# Reading the interface between a minibinder and a cupredoxin

The starting design is a helical minibinder of 89 residues that rests against the loops of its target, a cupredoxin family copper-binding protein from Mycolicibacterium fortuitum. All structures and binding effects here are computed, and none has been tested by experiment.

Target sequence: MTRRFPGFAAVTALAVTAACSSAPSAPPPASTSTAPISGTVVSIDDFAFAPAALTVHRGETVTWINRDEEPHTVAAGNGSFHSPGMDTNATYSFTFTKPGRYEYICSIHPTMHGTVVVTS

Starting binder: QSKLEIIKELKKKMAPLNPEMEKKIEKMKNDPEFLKLIKELEEAMKSGKSKEEIKDLAIKIMQQESKYLGASKENKRFIRKIWRILKAD

A model of the two together, with the target as the first chain:
């Protein structure tokens, strides 16, 4: 069984930033853990961002979580954010500090589109 | 059995159900970059490259696949089967 995804490179490089490994080793691990992230959550499920469009205020953090078996990314068309490859249940967060409209895709599956509108 | 042969057999199983998908898989199978990346992945696994390097190759293969397969309901099932083949031993 050739079992490994090549490379947690993005994960390893960003493992420093990955919530799971950088989360302070709070003891009672098993449970819930890094649970619900305050702020707005976008699920990646069935090759789609849900919600596909959302509006947040300046200063808010949006968190993506991959619910698919396949890896995905979150990549802004203007280059303002680009996640690593996100394995199942991986998260990626970005805090929007500038108002504007941010179109993004999955760079692995470019037919997957999303939009964040940031208001003041 | 090479990953390319397994993908070829998967295509044969799907042909009676989805002729348009068969055409897309045939084009993907004959893409020189796709073939090169599959060979590189198999060589990396055989030579004991790191998990990071192997994952990077598998992601590149999925990016080549996406040129041929969109996110329609039937394409998603095939994309998932290919992903399982790429990550399997």
């Amino acid at each position: 069984m050739t079992r490994r995804f090549p490379g947690f490179a993005a994960v390893t490089a960003l493992a420093v930033t990955a919530a799971c490994s950088s989360a302070p080793s709070a003891p009672p691990p098993a449970s819930t853990s890094t649970a619900p992230i305050s702020g707005t959550v976008v699920s990646i499920d069935d090759f789609a961002f849900a919600p596909a469009a959302l509006t947040v205020h300046r200063g808010e953090t949006v968190t993506w979580i991959n619910r698919d078996e396949e890896p995905h990314t979150v990549a802004a068309g203007n280059g303002s954010f680009h996640s690593p490859g996100m394995d199942t249940n991986a998260t990626y967060s970005f805090t929007f500090t500038k108002p504007g409209r941010y179109e993004y895709i999955c760079s692995i599956h470019p037919t997957m589109h999303g939009t964040v509108v940031v208001t003041s | 059995q090479s990953k390319l042969e397994i993908i070829k057999e998967l295509k044969k199983k799907m042909a009676p159900l989805n002729p348009e998908m068969e055409k897309k898989i045939e084009k993907m199978k004959n893409d020189p970059e796709f073939l090169k990346l599959i060979k590189e992945l198999e060589e990396a696994m055989k030579s004991g490259k790191s998990k990071e390097e192997i994952k990077d190759l598998a992601i590149k293969i999925m990016q080549q696949e996406s040129k041929y397969l969109g996110a329609s309901k039937e394409n998603k099932r095939f994309i998932r089967k290919i992903w399982r083949i790429l990550k399997a031993d």

On binder helix 4, I59, M62 and Q63 cover a patch around target P71 and I108, S66 hydrogen-bonds to the target backbone, and K55 pairs with target D87. Binder A71, in the following loop, joins K76 and I79 of helix 5 around target F47. Helix 5 also offers positive side chains to target D46, D68, E69 and E70.

Every change is in the binder, and each variant is compared with the reference, the best design so far.

## Helix 4, the loop and helix 5

What happens with Q63K and A71L, where the glutamine touches target I108 and the alanine touches target F47? The pair is computed to be favorable, and this variant becomes the reference. Both positions keep their partners, while the binder shifts and its K76 loses a hydrogen bond to the backbone of target D46. Leucine may cover the aromatic ring more fully, but neither change can be credited alone.

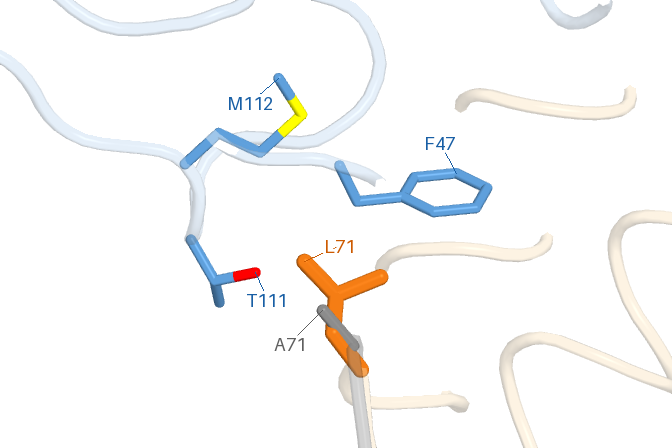
A71L beside target F47, T111 and M112, with the old side chain gray, the new one orange and target residues blue. These views use one predicted model apiece and draw its polar contacts as dashes; the discussion ignores those that don't recur across predictions.

Binder R80 forms salt bridges with target D68 and E70 and lies against E69 and E70, so what does R80N do? It is computed to be strongly unfavorable, and no reliable bound arrangement emerges. Short, neutral asparagine probably cannot replace a long side chain that meets several acids at once.

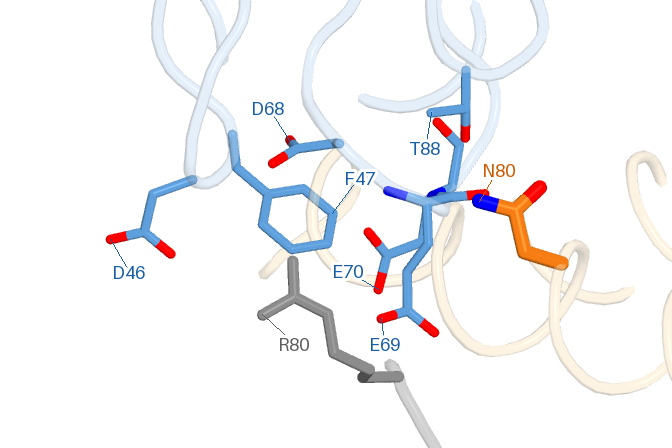
R80N overlaid on the reference pose, near target D68, E69 and E70.

How does S66T fare, given that the serine hydrogen-bonds to the backbone of target I108 and touches H109? This change is computed to be unfavorable. Threonine touches target H109 and P110 but lacks the hydrogen bond, and binder M62 moves from target E70 and P71 to I108. The added methyl group may keep the hydroxyl from lining up with the backbone.

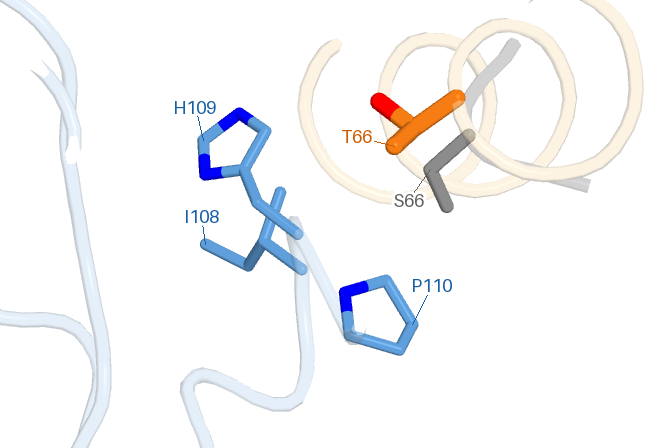
S66T near target I108, H109 and P110, with the old binder overlaid on the new pose.

What follows from combining L71T and K76N, when both original residues touch target F47 and the lysine also pairs with target D46? The combination is computed to be strongly unfavorable, leaving the binder's placement uncertain. Shorter, polar side chains could sacrifice both ring coverage and a charge pair, though their shares cannot be separated.

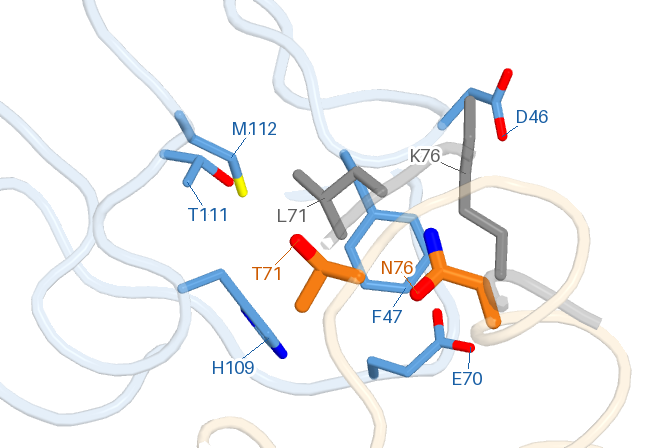
L71T and K76N on the reference pose, near target D46 and F47.

And M62G with L71A, where methionine lies against target E70 and P71 and leucine against target F47? This variant is also computed to be strongly unfavorable, with no dependable docking. Since the starting design accommodates A71, suspicion falls on glycine, which removes packing and can loosen a helix, but M62G is not tested alone.

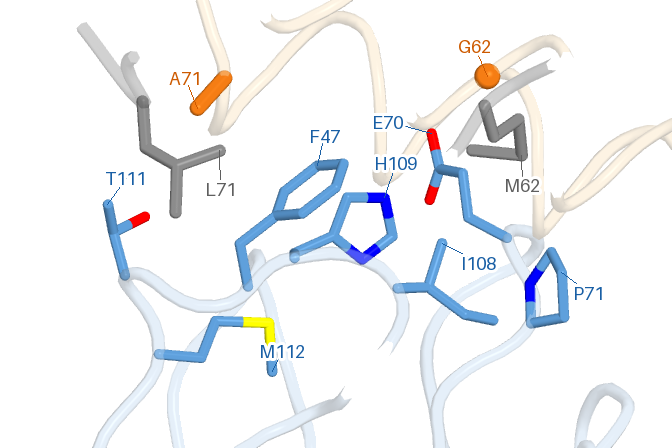
M62G and L71A on the reference pose, with target F47, E70 and P71.

## Around target D87 and the end of helix 5

Binder K55 makes a salt bridge with target D87, so how does K55R compare? It is computed to be favorable and joins Q63K and A71L in the reference. Arginine keeps the bridge and adds a hydrogen bond to the backbone of target G85, while a shift separates binder K63 from target I108. Its broad charged tip may help it reach both partners.

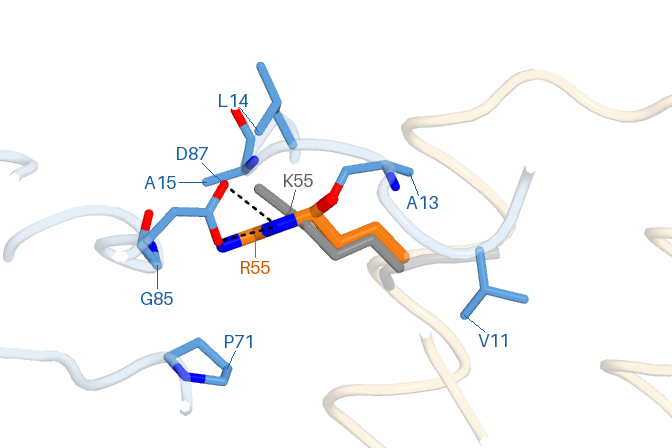
K55R near target G85 and D87, with the old binder overlaid on the new pose.

What about L86R, at a helix 5 position with no lasting target contact? The change is computed to be strongly unfavorable, and the binder cannot be placed with confidence. Interface contacts do not explain this; perhaps leucine supports the binder's own fold.

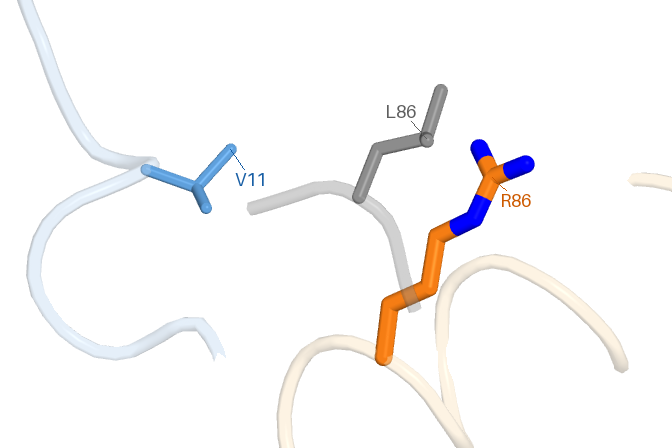
L86R on the reference pose, near target V11.

How does R55F fare where arginine engages target D87 and the G85 backbone? Phenylalanine is computed to be strongly unfavorable, yielding no well-defined complex. Unlike lysine and arginine, it offers neither positive charge nor a side-chain hydrogen-bond donor, which likely explains the loss.

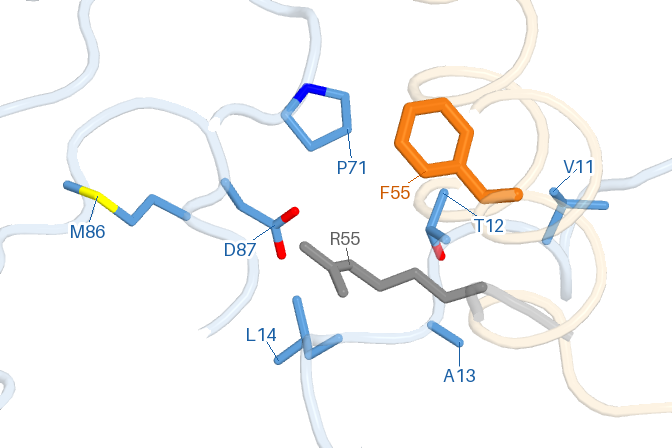
R55F on the reference pose, near target P71, M86 and D87.

## Target F47 and the periphery

Does K46S matter, at a helix 3 position without a steady target partner? It is computed to be about neutral and is not carried forward. Serine finds no steady partner either, although the modeled binder sits differently.

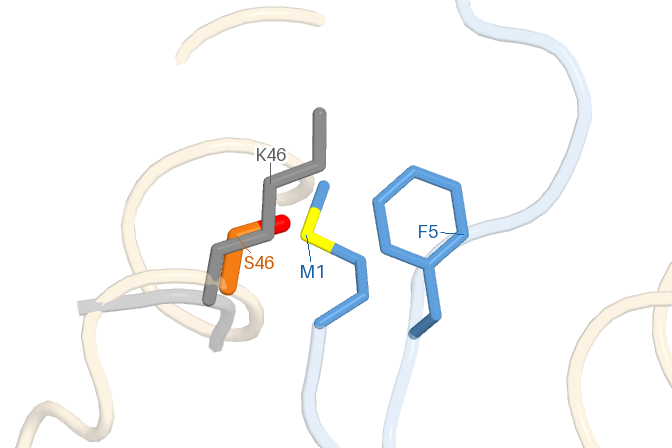
K46S near target M1 and F5, with the old binder overlaid on the new pose.

Binder I79 rests on target F47, so what does an aromatic ring do in I79F? The result is computed to be strongly unfavorable. The ring still touches target F47, and the shifted binder even gains contacts: K63 with target I108, L71 with target T111, and K76 with the backbone of target D46. These do not explain the loss, though the bulkier side chain may fit poorly.

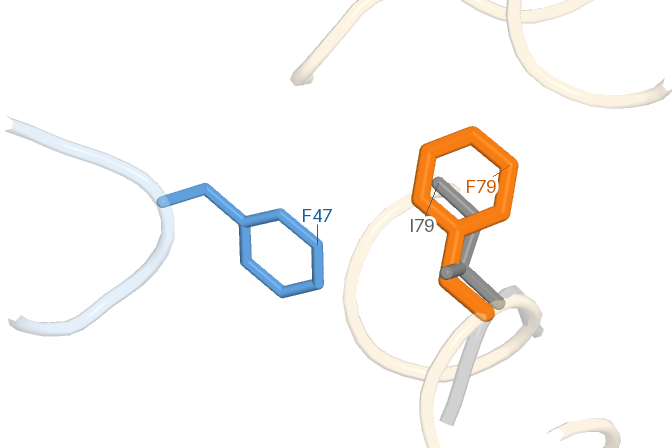
I79F beside target F47, with the old binder overlaid on the new pose.

What comes of E52D with K87R, which preserve charge at positions lacking stable target contacts in the reference? Together they are computed to make little difference, and neither is kept. The new side chains remain unengaged, while a shift returns binder K63 to target I108.

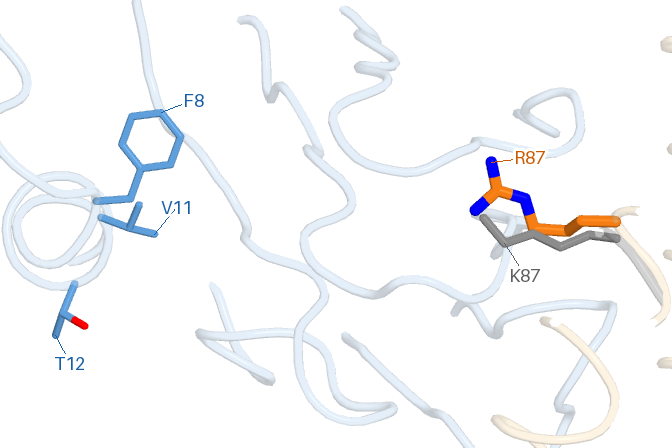
K87R near target F8, V11 and T12.

How does I6Q fare on helix 1, where isoleucine has no regular contact with the target? It is computed to be favorable and enters the reference. The binder adopts a different pose, yet glutamine has no regular target contact either, so direct contacts leave the gain unexplained.

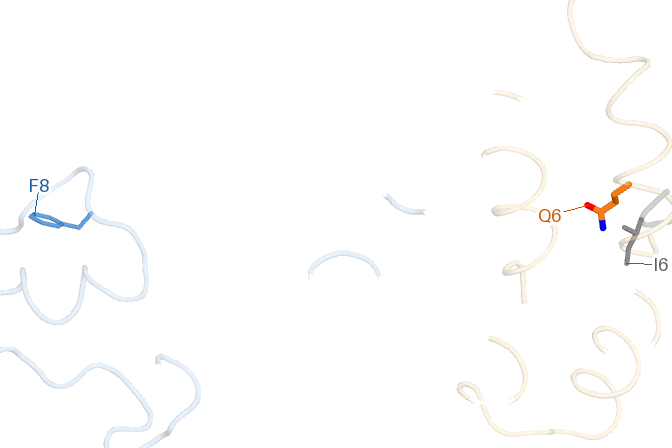
I6Q near target F8.

What does L71K do where leucine leans on target F47? Lysine here is computed to be strongly unfavorable. It touches target T111 and leaves F47, suggesting that a charged tip is a poor substitute for the nonpolar contact that alanine or leucine provides.

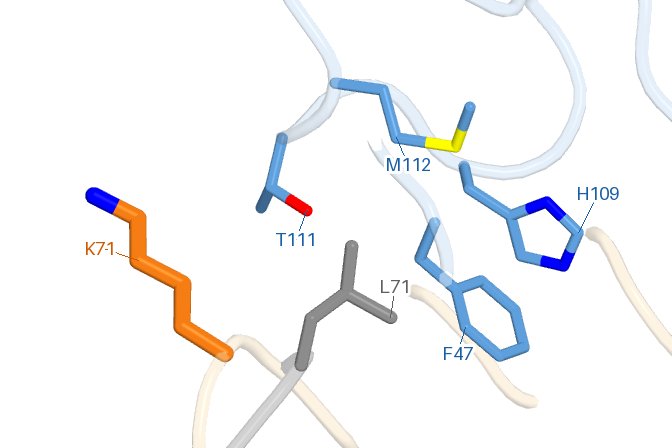
L71K among target F47, H109, T111 and M112.

## The acidic edge at target E69

Binder R84 forms a salt bridge with target E69, so what is the effect of R84G? It is computed to be unfavorable. The bridge disappears, and binder R80 gives up packing against target E69 while gaining a bridge to target D46 and contact with F47. Lost charge pairing and a more flexible helix may both contribute.

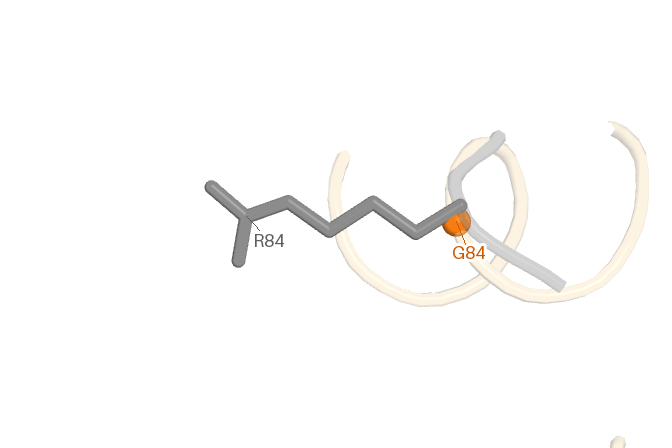
R84G with the old binder overlaid on the new pose and no target residue close enough to draw.

And if R84W replaces that same partner of target E69 with tryptophan? This is computed to be strongly unfavorable. The binder sits differently, and tryptophan holds no steady target contact. Glycine also loses the bridge, so the larger penalty may reflect the ring's bulk.

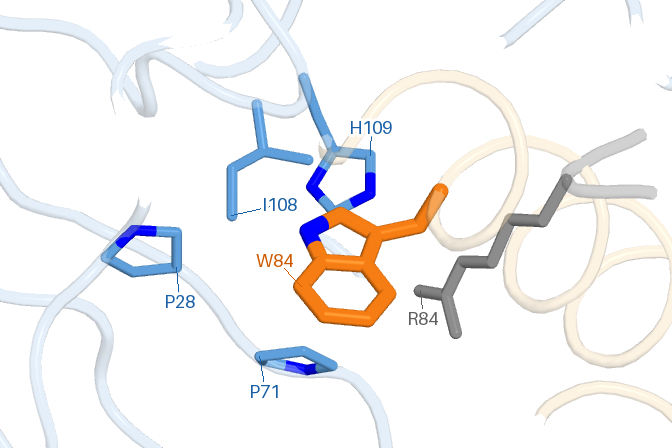
R84W near target P28, P71, I108 and H109, with the old binder overlaid on the new pose.

## Helix 4 against target I108 and D87

What happens with K63Y and Y68H, where the lysine touches target I108 and the original tyrosine has no settled target partner? The pair is computed to be unfavorable. Binder Y63 touches target I108 and P110, binder M62 gains target E70, and H68 remains unengaged. The added contacts do not account for the decline, and either change could be responsible.

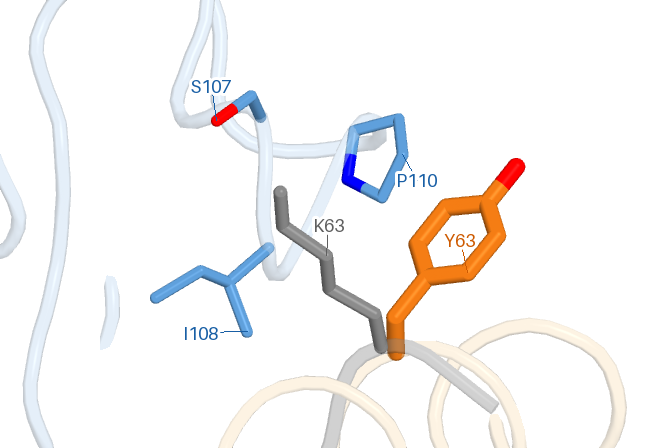
K63Y beside target S107, I108 and P110.

What if R55K and K63Q restore the starting residues, where arginine now pairs with target D87 and lysine touches target I108? The variant is computed to be roughly neutral, so the reference stands. Binder K55 keeps the bridge and bonds to the backbone of target G85, while Q63 keeps its contact and bonds to the backbone of target S107. In this setting the two pairs seem interchangeable, although opposing effects could cancel.

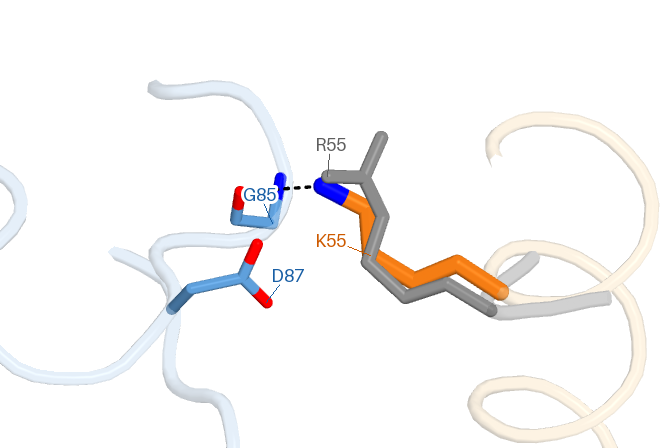
R55K beside target G85 and D87.

## What this target asks of a binder

The best design carries I6Q, K55R, Q63K and A71L. It is computed to be far more favorable than the start, with a confidently predicted interface.

Final binder: QSKLEQIKELKKKMAPLNPEMEKKIEKMKNDPEFLKLIKELEEAMKSGKSKEEIRDLAIKIMKQESKYLGLSKENKRFIRKIWRILKAD

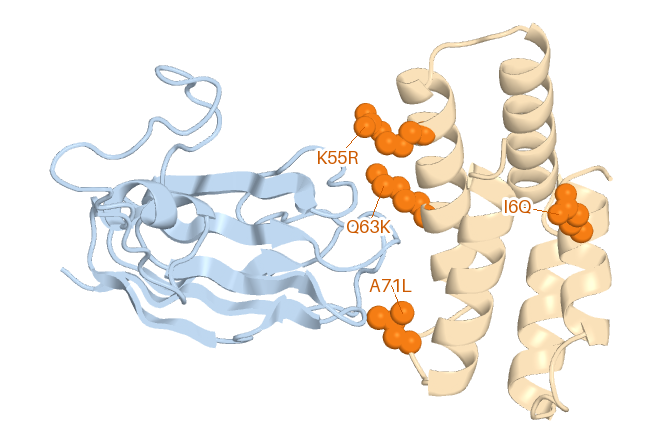
The final complex, with the target pale blue, the binder pale orange and side chains that differ from the start as orange spheres.

The predictions favor long, positive binder side chains facing the target's acids: arginine or lysine at 55 for D87, K76 for D46, R80 for D68, E69 and E70, and R84 for E69. They also favor aliphatic coverage of target F47 by binder L71 and I79, and a small serine at 66 that bonds to the backbone of target I108. Binder I59 and W83, never varied, cover target P71 and nearby residues, while K63 adds contact with target I108.

Away from the interface, the predictions favor glutamine at binder position 6 and keeping leucine at 86. They argue against removing the interface charges, putting a charge at 71, branching the side chain at 66, introducing glycine into the contact helices, or placing aromatic rings at 55, 79 or 84. On this surface, extra contacts alone do not ensure better predicted binding.